The target is ribosomal RNA small subunit methyltransferase D from a Gammaproteobacteria bacterium.

Target sequence: MNYATLMTPRPQERSVRIIGGKWRGRKIAFANGHSVRPTPSRIRETLFNWLQMDVVGARTLELFGGSGVLSFEALSRGALSADVVERDPRVSAAIEARRQELAADTVAVHTADASAWIRDATDVWDIVFVDPPFAESLLEPILQTLGPRVRAGGFVYAESAAPLPSEVIPGGFELHRQKRAASVHFALLRRQ

Starting nanobody, numbered sequentially along the chain: EVQLVESGGGLVQPGGSLRLSCTTSTSISNLRAAGWYRQAPGKQRELVASITSSGSTVYADSMKGRFTISRDNARNTVFLEMNNLTTEDTAVYYCNAKFPYSGPGYDDYWGQGTQVTVSS

All structures and binding changes described here are computational predictions, not experimental observations.

The first design, T52->Y + Y101->Q, ranks far lower than the starting nanobody. In the binder, T52 of CDR2 grazes target G78 and L80, and Y101 of CDR3 rests against target R151. The variant cannot be placed reliably, so its contacts are unknown. A tyrosine may be too bulky at position 52, but the two substitutions are not separated.

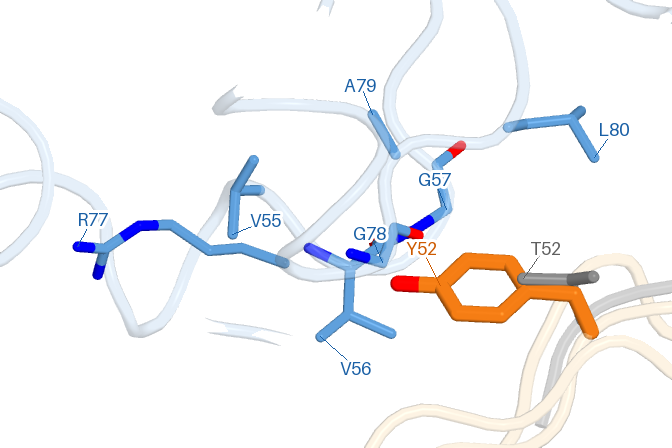
T52->Y overlaid on the earlier pose, with the old side chain in gray, the new one in orange and target residues, including V56, G78 and L80, in blue. These views use one predicted model apiece and draw its polar contacts as dashes; the text counts only contacts that most of the models share.

A33->G, in CDR1, is predicted to improve binding. The alanine methyl group sits against target V56, which glycine only brushes. Elsewhere, binder K98 gains contact with target D54, while binder L47 loses its contact with V56. Removing the methyl group may let the nanobody settle differently around this target loop. The substitution is carried forward.

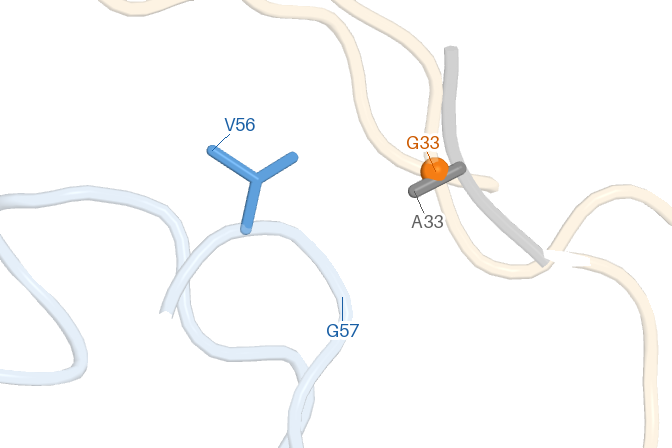
A33->G beside target V56 and G57.

With K98->I + Y106->P, the design is far inferior by the score to the best design so far. Binder K98 hydrogen-bonds to the backbone of target M53 and lies against D54 and V56, while binder Y106 contacts and hydrogen-bonds to target R151. Neither new side chain can form such bonds, and proline may also distort CDR3, which could explain why no dependable binding mode emerges.

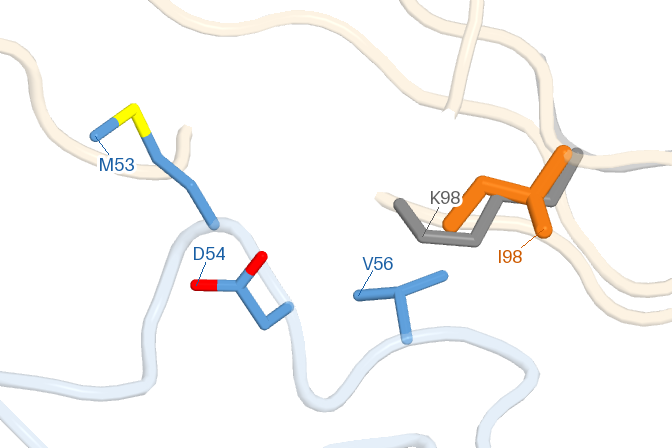
K98->I overlaid on the earlier pose, with target M53, D54 and V56.

P104->G is predicted to impair binding severely. This CDR3 proline makes only marginal contact with target V124 and R151, and the glycine variant has no reliable placement. Such light contacts do not explain so large an effect; the rigid ring may help to shape the loop in this sequence context.

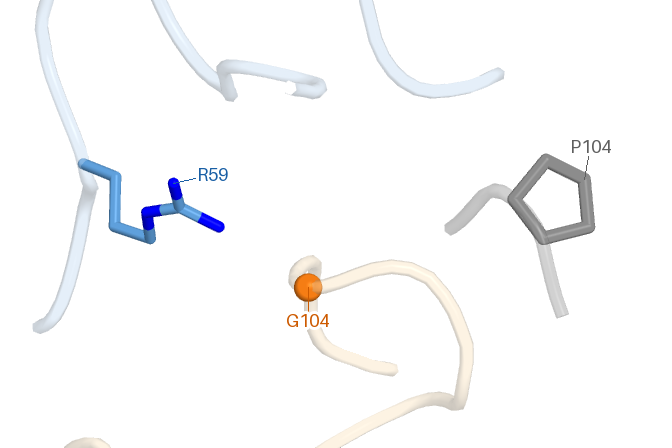
P104->G overlaid on the earlier pose, with target R59.

For R32->K + A34->D + K98->N, the modelled interface deteriorates sharply. Binder R32, in CDR1, forms a salt bridge with target D126, hydrogen-bonds to the backbone of G57 and lies along R59 and L80. Lysine keeps the charge but lacks the branched guanidinium group that can engage several partners at once. Aspartate puts a charge where binder A34 skims the hydrophobic target V56, and asparagine is probably too short to reproduce the contacts of binder K98 with target M53, D54 and V56. Any of these could contribute, and the position of the variant on the target is uncertain.

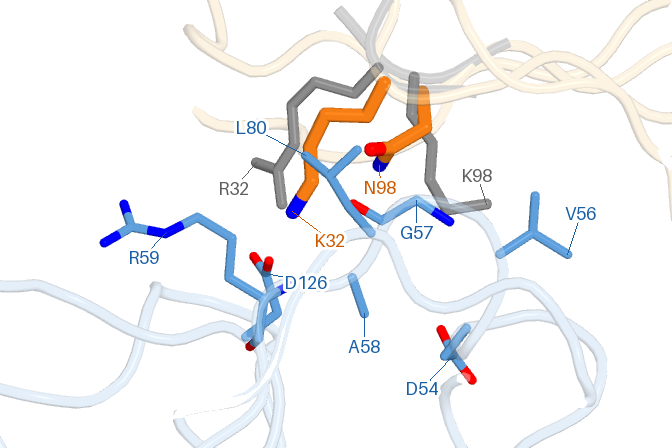
R32->K and K98->N overlaid on the earlier pose, with target residues including D54, V56, G57 and D126.

The substitution D108->S is predicted to be neutral. Binder D108, in CDR3, lies near the similarly charged target D54. Serine removes that pairing and makes no persistent contact of its own, while binder K98 gains a hydrogen bond to the backbone of target V56. These apparently favorable changes bring no clear advantage, and the best design so far still carries only A33->G.

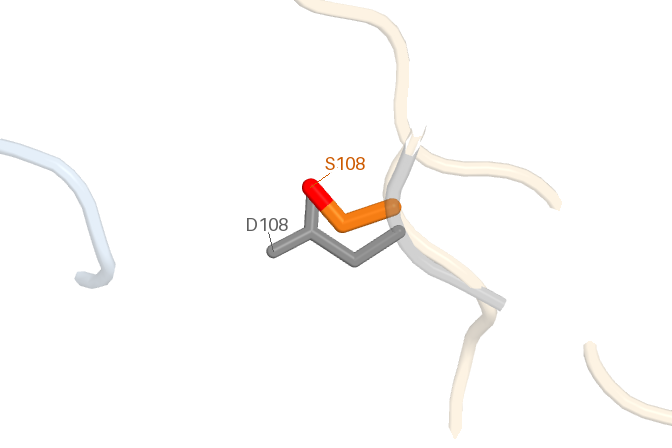
D108->S, with no target residue near enough to be shown.

R32->H + Y101->F ranks far lower and yields no well-defined complex. In the best design so far, binder Y101 no longer contacts the target consistently, so losing its hydroxyl group removes no evident interaction. Histidine is shorter than arginine and mostly uncharged at neutral pH, making it a poor partner for target D126 and perhaps unable to reach the backbone of G57. Position 32 is the likelier cause, although this design does not isolate it.

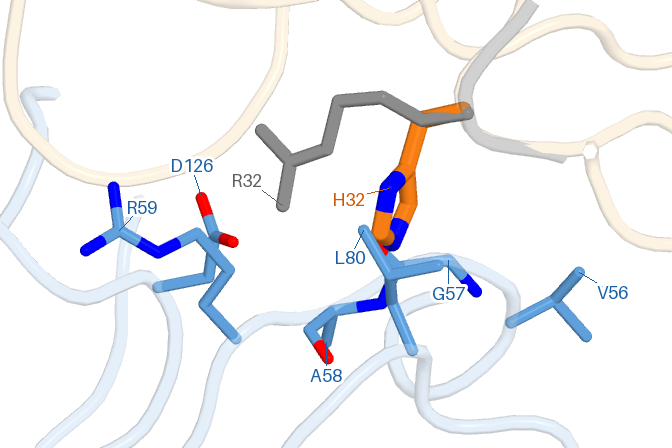
R32->H overlaid on the earlier pose, with target residues including G57, R59, L80 and D126.

P104->I is predicted to be strongly deleterious. Isoleucine offers more hydrophobic surface where the binder proline grazes target V124 and R151, but the variant cannot be positioned with confidence. Both a flexible residue and a bulky one fare badly in this background, which suggests an effect on the shape of CDR3 more than on direct contact.

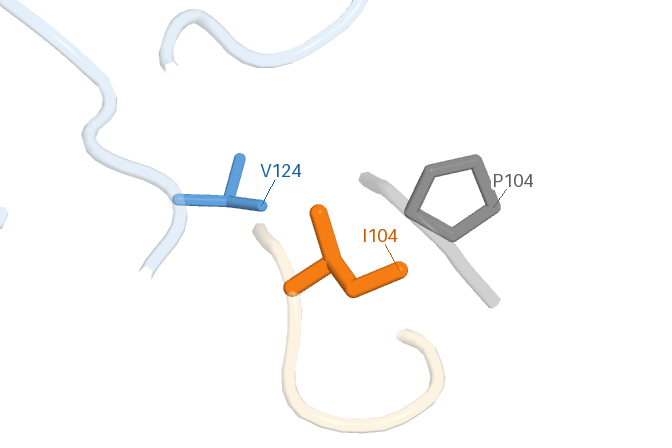
P104->I overlaid on the earlier pose, with target V124.

The pair R32->K + Y101->I is far inferior by the score, and its binding mode is unresolved. Isoleucine replaces a binder tyrosine with no lasting target contact, whereas lysine replaces the arginine that links target D126 to the backbone of G57. A positive charge alone may therefore be insufficient at position 32, though a contribution from the isoleucine cannot be excluded.

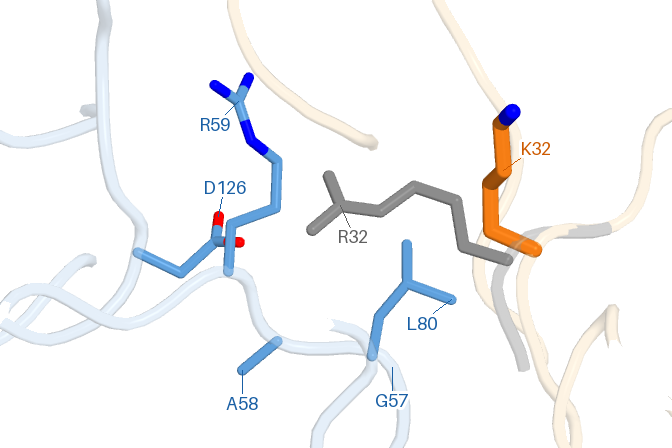
R32->K overlaid on the earlier pose, with target G57, A58, R59, L80 and D126.

On its own, Y101->T ranks higher than the best design so far. Neither the tyrosine nor the threonine holds a persistent contact with the target, so the contacts do not explain the gain. A smaller, beta-branched residue may favor a CDR3 conformation that suits the interface. Y101->T is carried forward with A33->G.

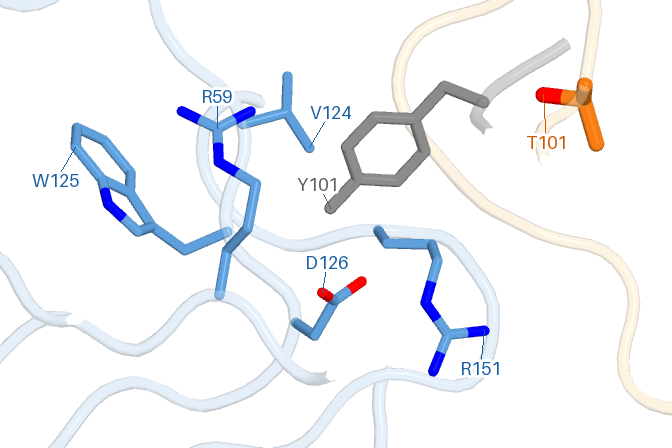
Y101->T, with target R59, V124, W125, D126 and R151.

R32->S is predicted to impair binding greatly. Serine is small and neutral, so it cannot form the salt bridge with target D126, and it is unlikely to reach the backbone of G57 or to lie along R59. No reliable complex is obtained. Because this substitution is made alone, it shows directly that the modelled interface depends on binder R32, and it supports the reading of the earlier combined designs.

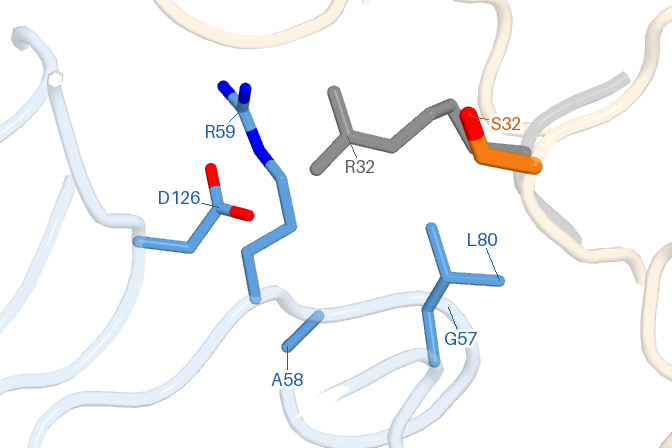
R32->S, with target G57, A58, R59, L80 and D126.

With P104->G + D108->S, the modelled interface improves. Binder P104 now rests against target V124, and glycine retains only a light touch on V124 and R59. Serine again removes the negative charge near target D54. Binder K98 gains a hydrogen bond to the backbone of target V56, and binder Y106 gains one to the backbone of D54, although binder R32 comes close to the like charge of target R59. Made separately, before Y101->T was present, P104->G ranks far lower and D108->S is neutral. A more flexible loop may help only once the repulsion is relieved or threonine occupies position 101, and these designs do not distinguish the two possibilities. Both substitutions are carried forward.

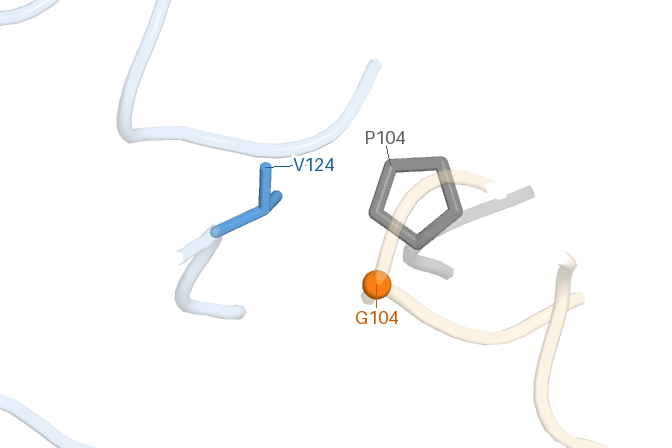
P104->G beside target V124.

I28->F + T57->K + P100->S is predicted to be beneficial. Binder positions 28, in CDR1, and 100, in CDR3, have no sustained contact with the target before or after the change, and position 57, in CDR2, only brushes target K22 as either threonine or lysine. The contacts offer no explanation. An indirect effect on the loops is possible, but no single substitution can be credited. All three join the best design so far.

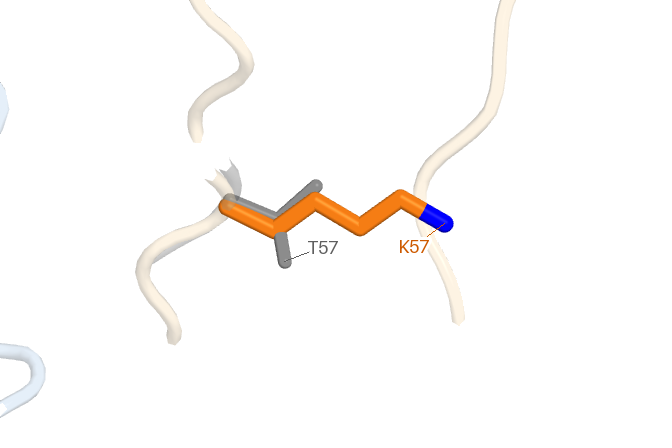
T57->K, with no target residue near enough to be shown.

The design S54->N + V58->F + G105->Q ranks far lower. Binder V58 sits against target G21, K22 and R77, and phenylalanine keeps G21 and R77 but loses K22. Asparagine at binder position 54 grazes target T106 as well as L80. Glutamine at position 105 rests against target R151, where glycine lightly touches V124, D126 and R151. Elsewhere, binder L47 regains contact with target V56, but binder K98 no longer lies against D54 and V56, and binder Y106 loses its hydrogen bond to the backbone of D54. The larger side chains may together shift the nanobody and loosen the hold of CDR3, but their effects are not separated.

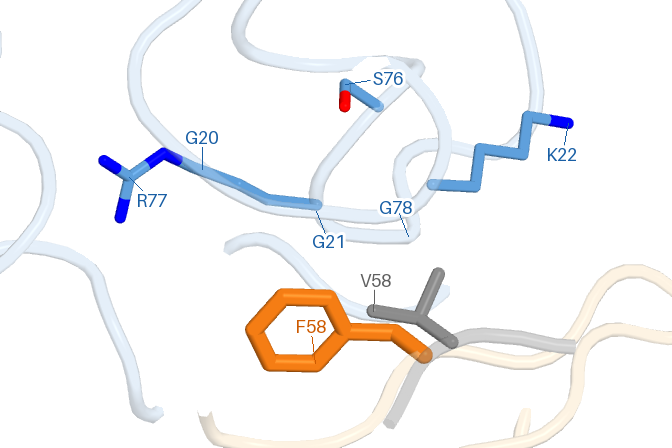
V58->F, with target residues including G21, K22 and R77.

R32->T + S53->M + G105->N is predicted to be highly deleterious, and the variant has no dependable placement. Threonine cannot replace the salt bridge between binder R32 and target D126, and the result for R32->S suggests that losing the arginine would be enough to explain the outcome. The other substitutions add bulk where binder S53 skims target L80 and where binder G105 approaches target V124, D126 and R151; their own effects are unknown.

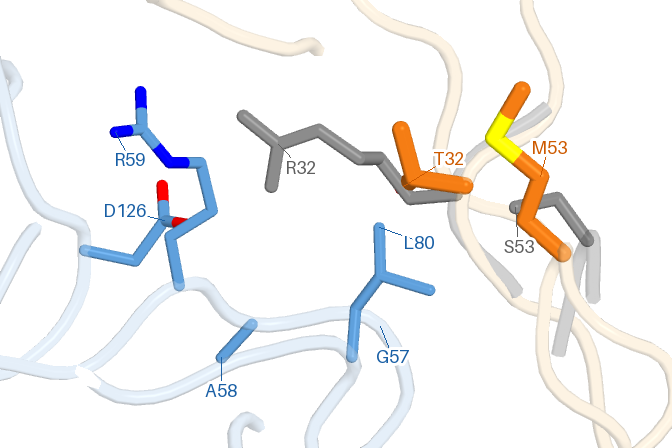
R32->T and S53->M overlaid on the earlier pose, with target G57, A58, R59, L80 and D126.

Y106->W is inferior by the score. Binder Y106 lies against target A58, D126 and R151, hydrogen-bonds to R151 and to the backbone of D54, and bonds to D126 through its own backbone. Tryptophan contacts target D54, G57, A58, D126 and R151 but makes none of these hydrogen bonds, and binder K98 no longer rests against target V56. The broader aromatic surface apparently does not compensate for the lost polar interactions, so tyrosine is retained.

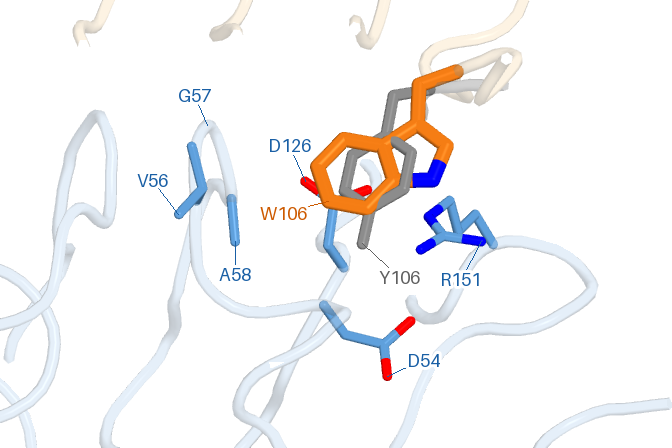
Y106->W, with target residues including D54, G57, A58, D126 and R151.

The best design overall carries I28->F + A33->G + T57->K + P100->S + Y101->T + P104->G + D108->S. It ranks far higher than the starting nanobody, and its interface is predicted with confidence.

Final sequence: EVQLVESGGGLVQPGGSLRLSCTTSTSFSNLRGAGWYRQAPGKQRELVASITSSGSKVYADSMKGRFTISRDNARNTVFLEMNNLTTEDTAVYYCNAKFSTSGGGYDSYWGQGTQVTVSS

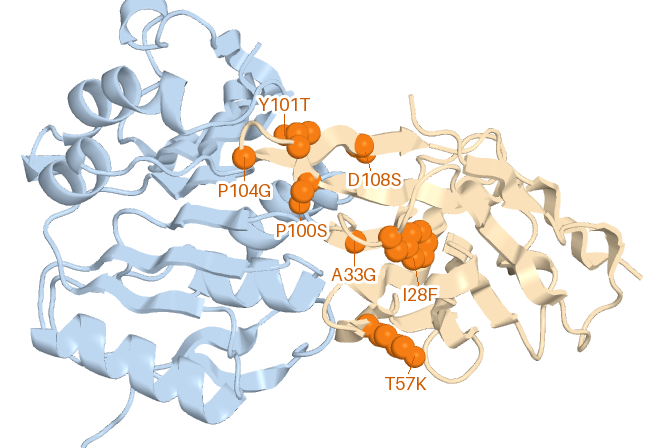
The whole final complex, with the target in pale blue, the binder in pale orange and the side chains that differ from the start as orange spheres.

The predictions favor a binder that engages the target stretch from Q52 to R59, together with D126 and R151, through well-placed polar groups. Binder position 32 calls for arginine, which pairs with target D126 and bonds to the backbone of G57; every design that replaces it ranks far lower. Position 106 favors tyrosine over tryptophan, probably because it combines aromatic contact with hydrogen bonding. At position 98, the long lysine side chain reaches the backbone of target M53 and V56, although it is only ever replaced alongside other residues.

Around this center, binder Y37, R45 and W110 contact target M53, and binder Y37 and L47 hydrogen-bond to target Q52. Binder S50 meets target V56, binder S56 bonds to target K22, and binder D61 forms a salt bridge with target R24. None of these positions is varied, so their preferences are untested. The compact binder V58 fits against target G21, K22 and R77.

The predictions also favor glycine at binder position 33, beside target V56, and threonine at 101. Glycine at 104 is favored only in a design that also has T101 and an uncharged serine at 108, so CDR3 substitutions are best judged in combination. They disfavor removing R32, trading the hydrogen bonds of CDR3 for hydrophobic surface, and enlarging positions 54, 58 and 105 together.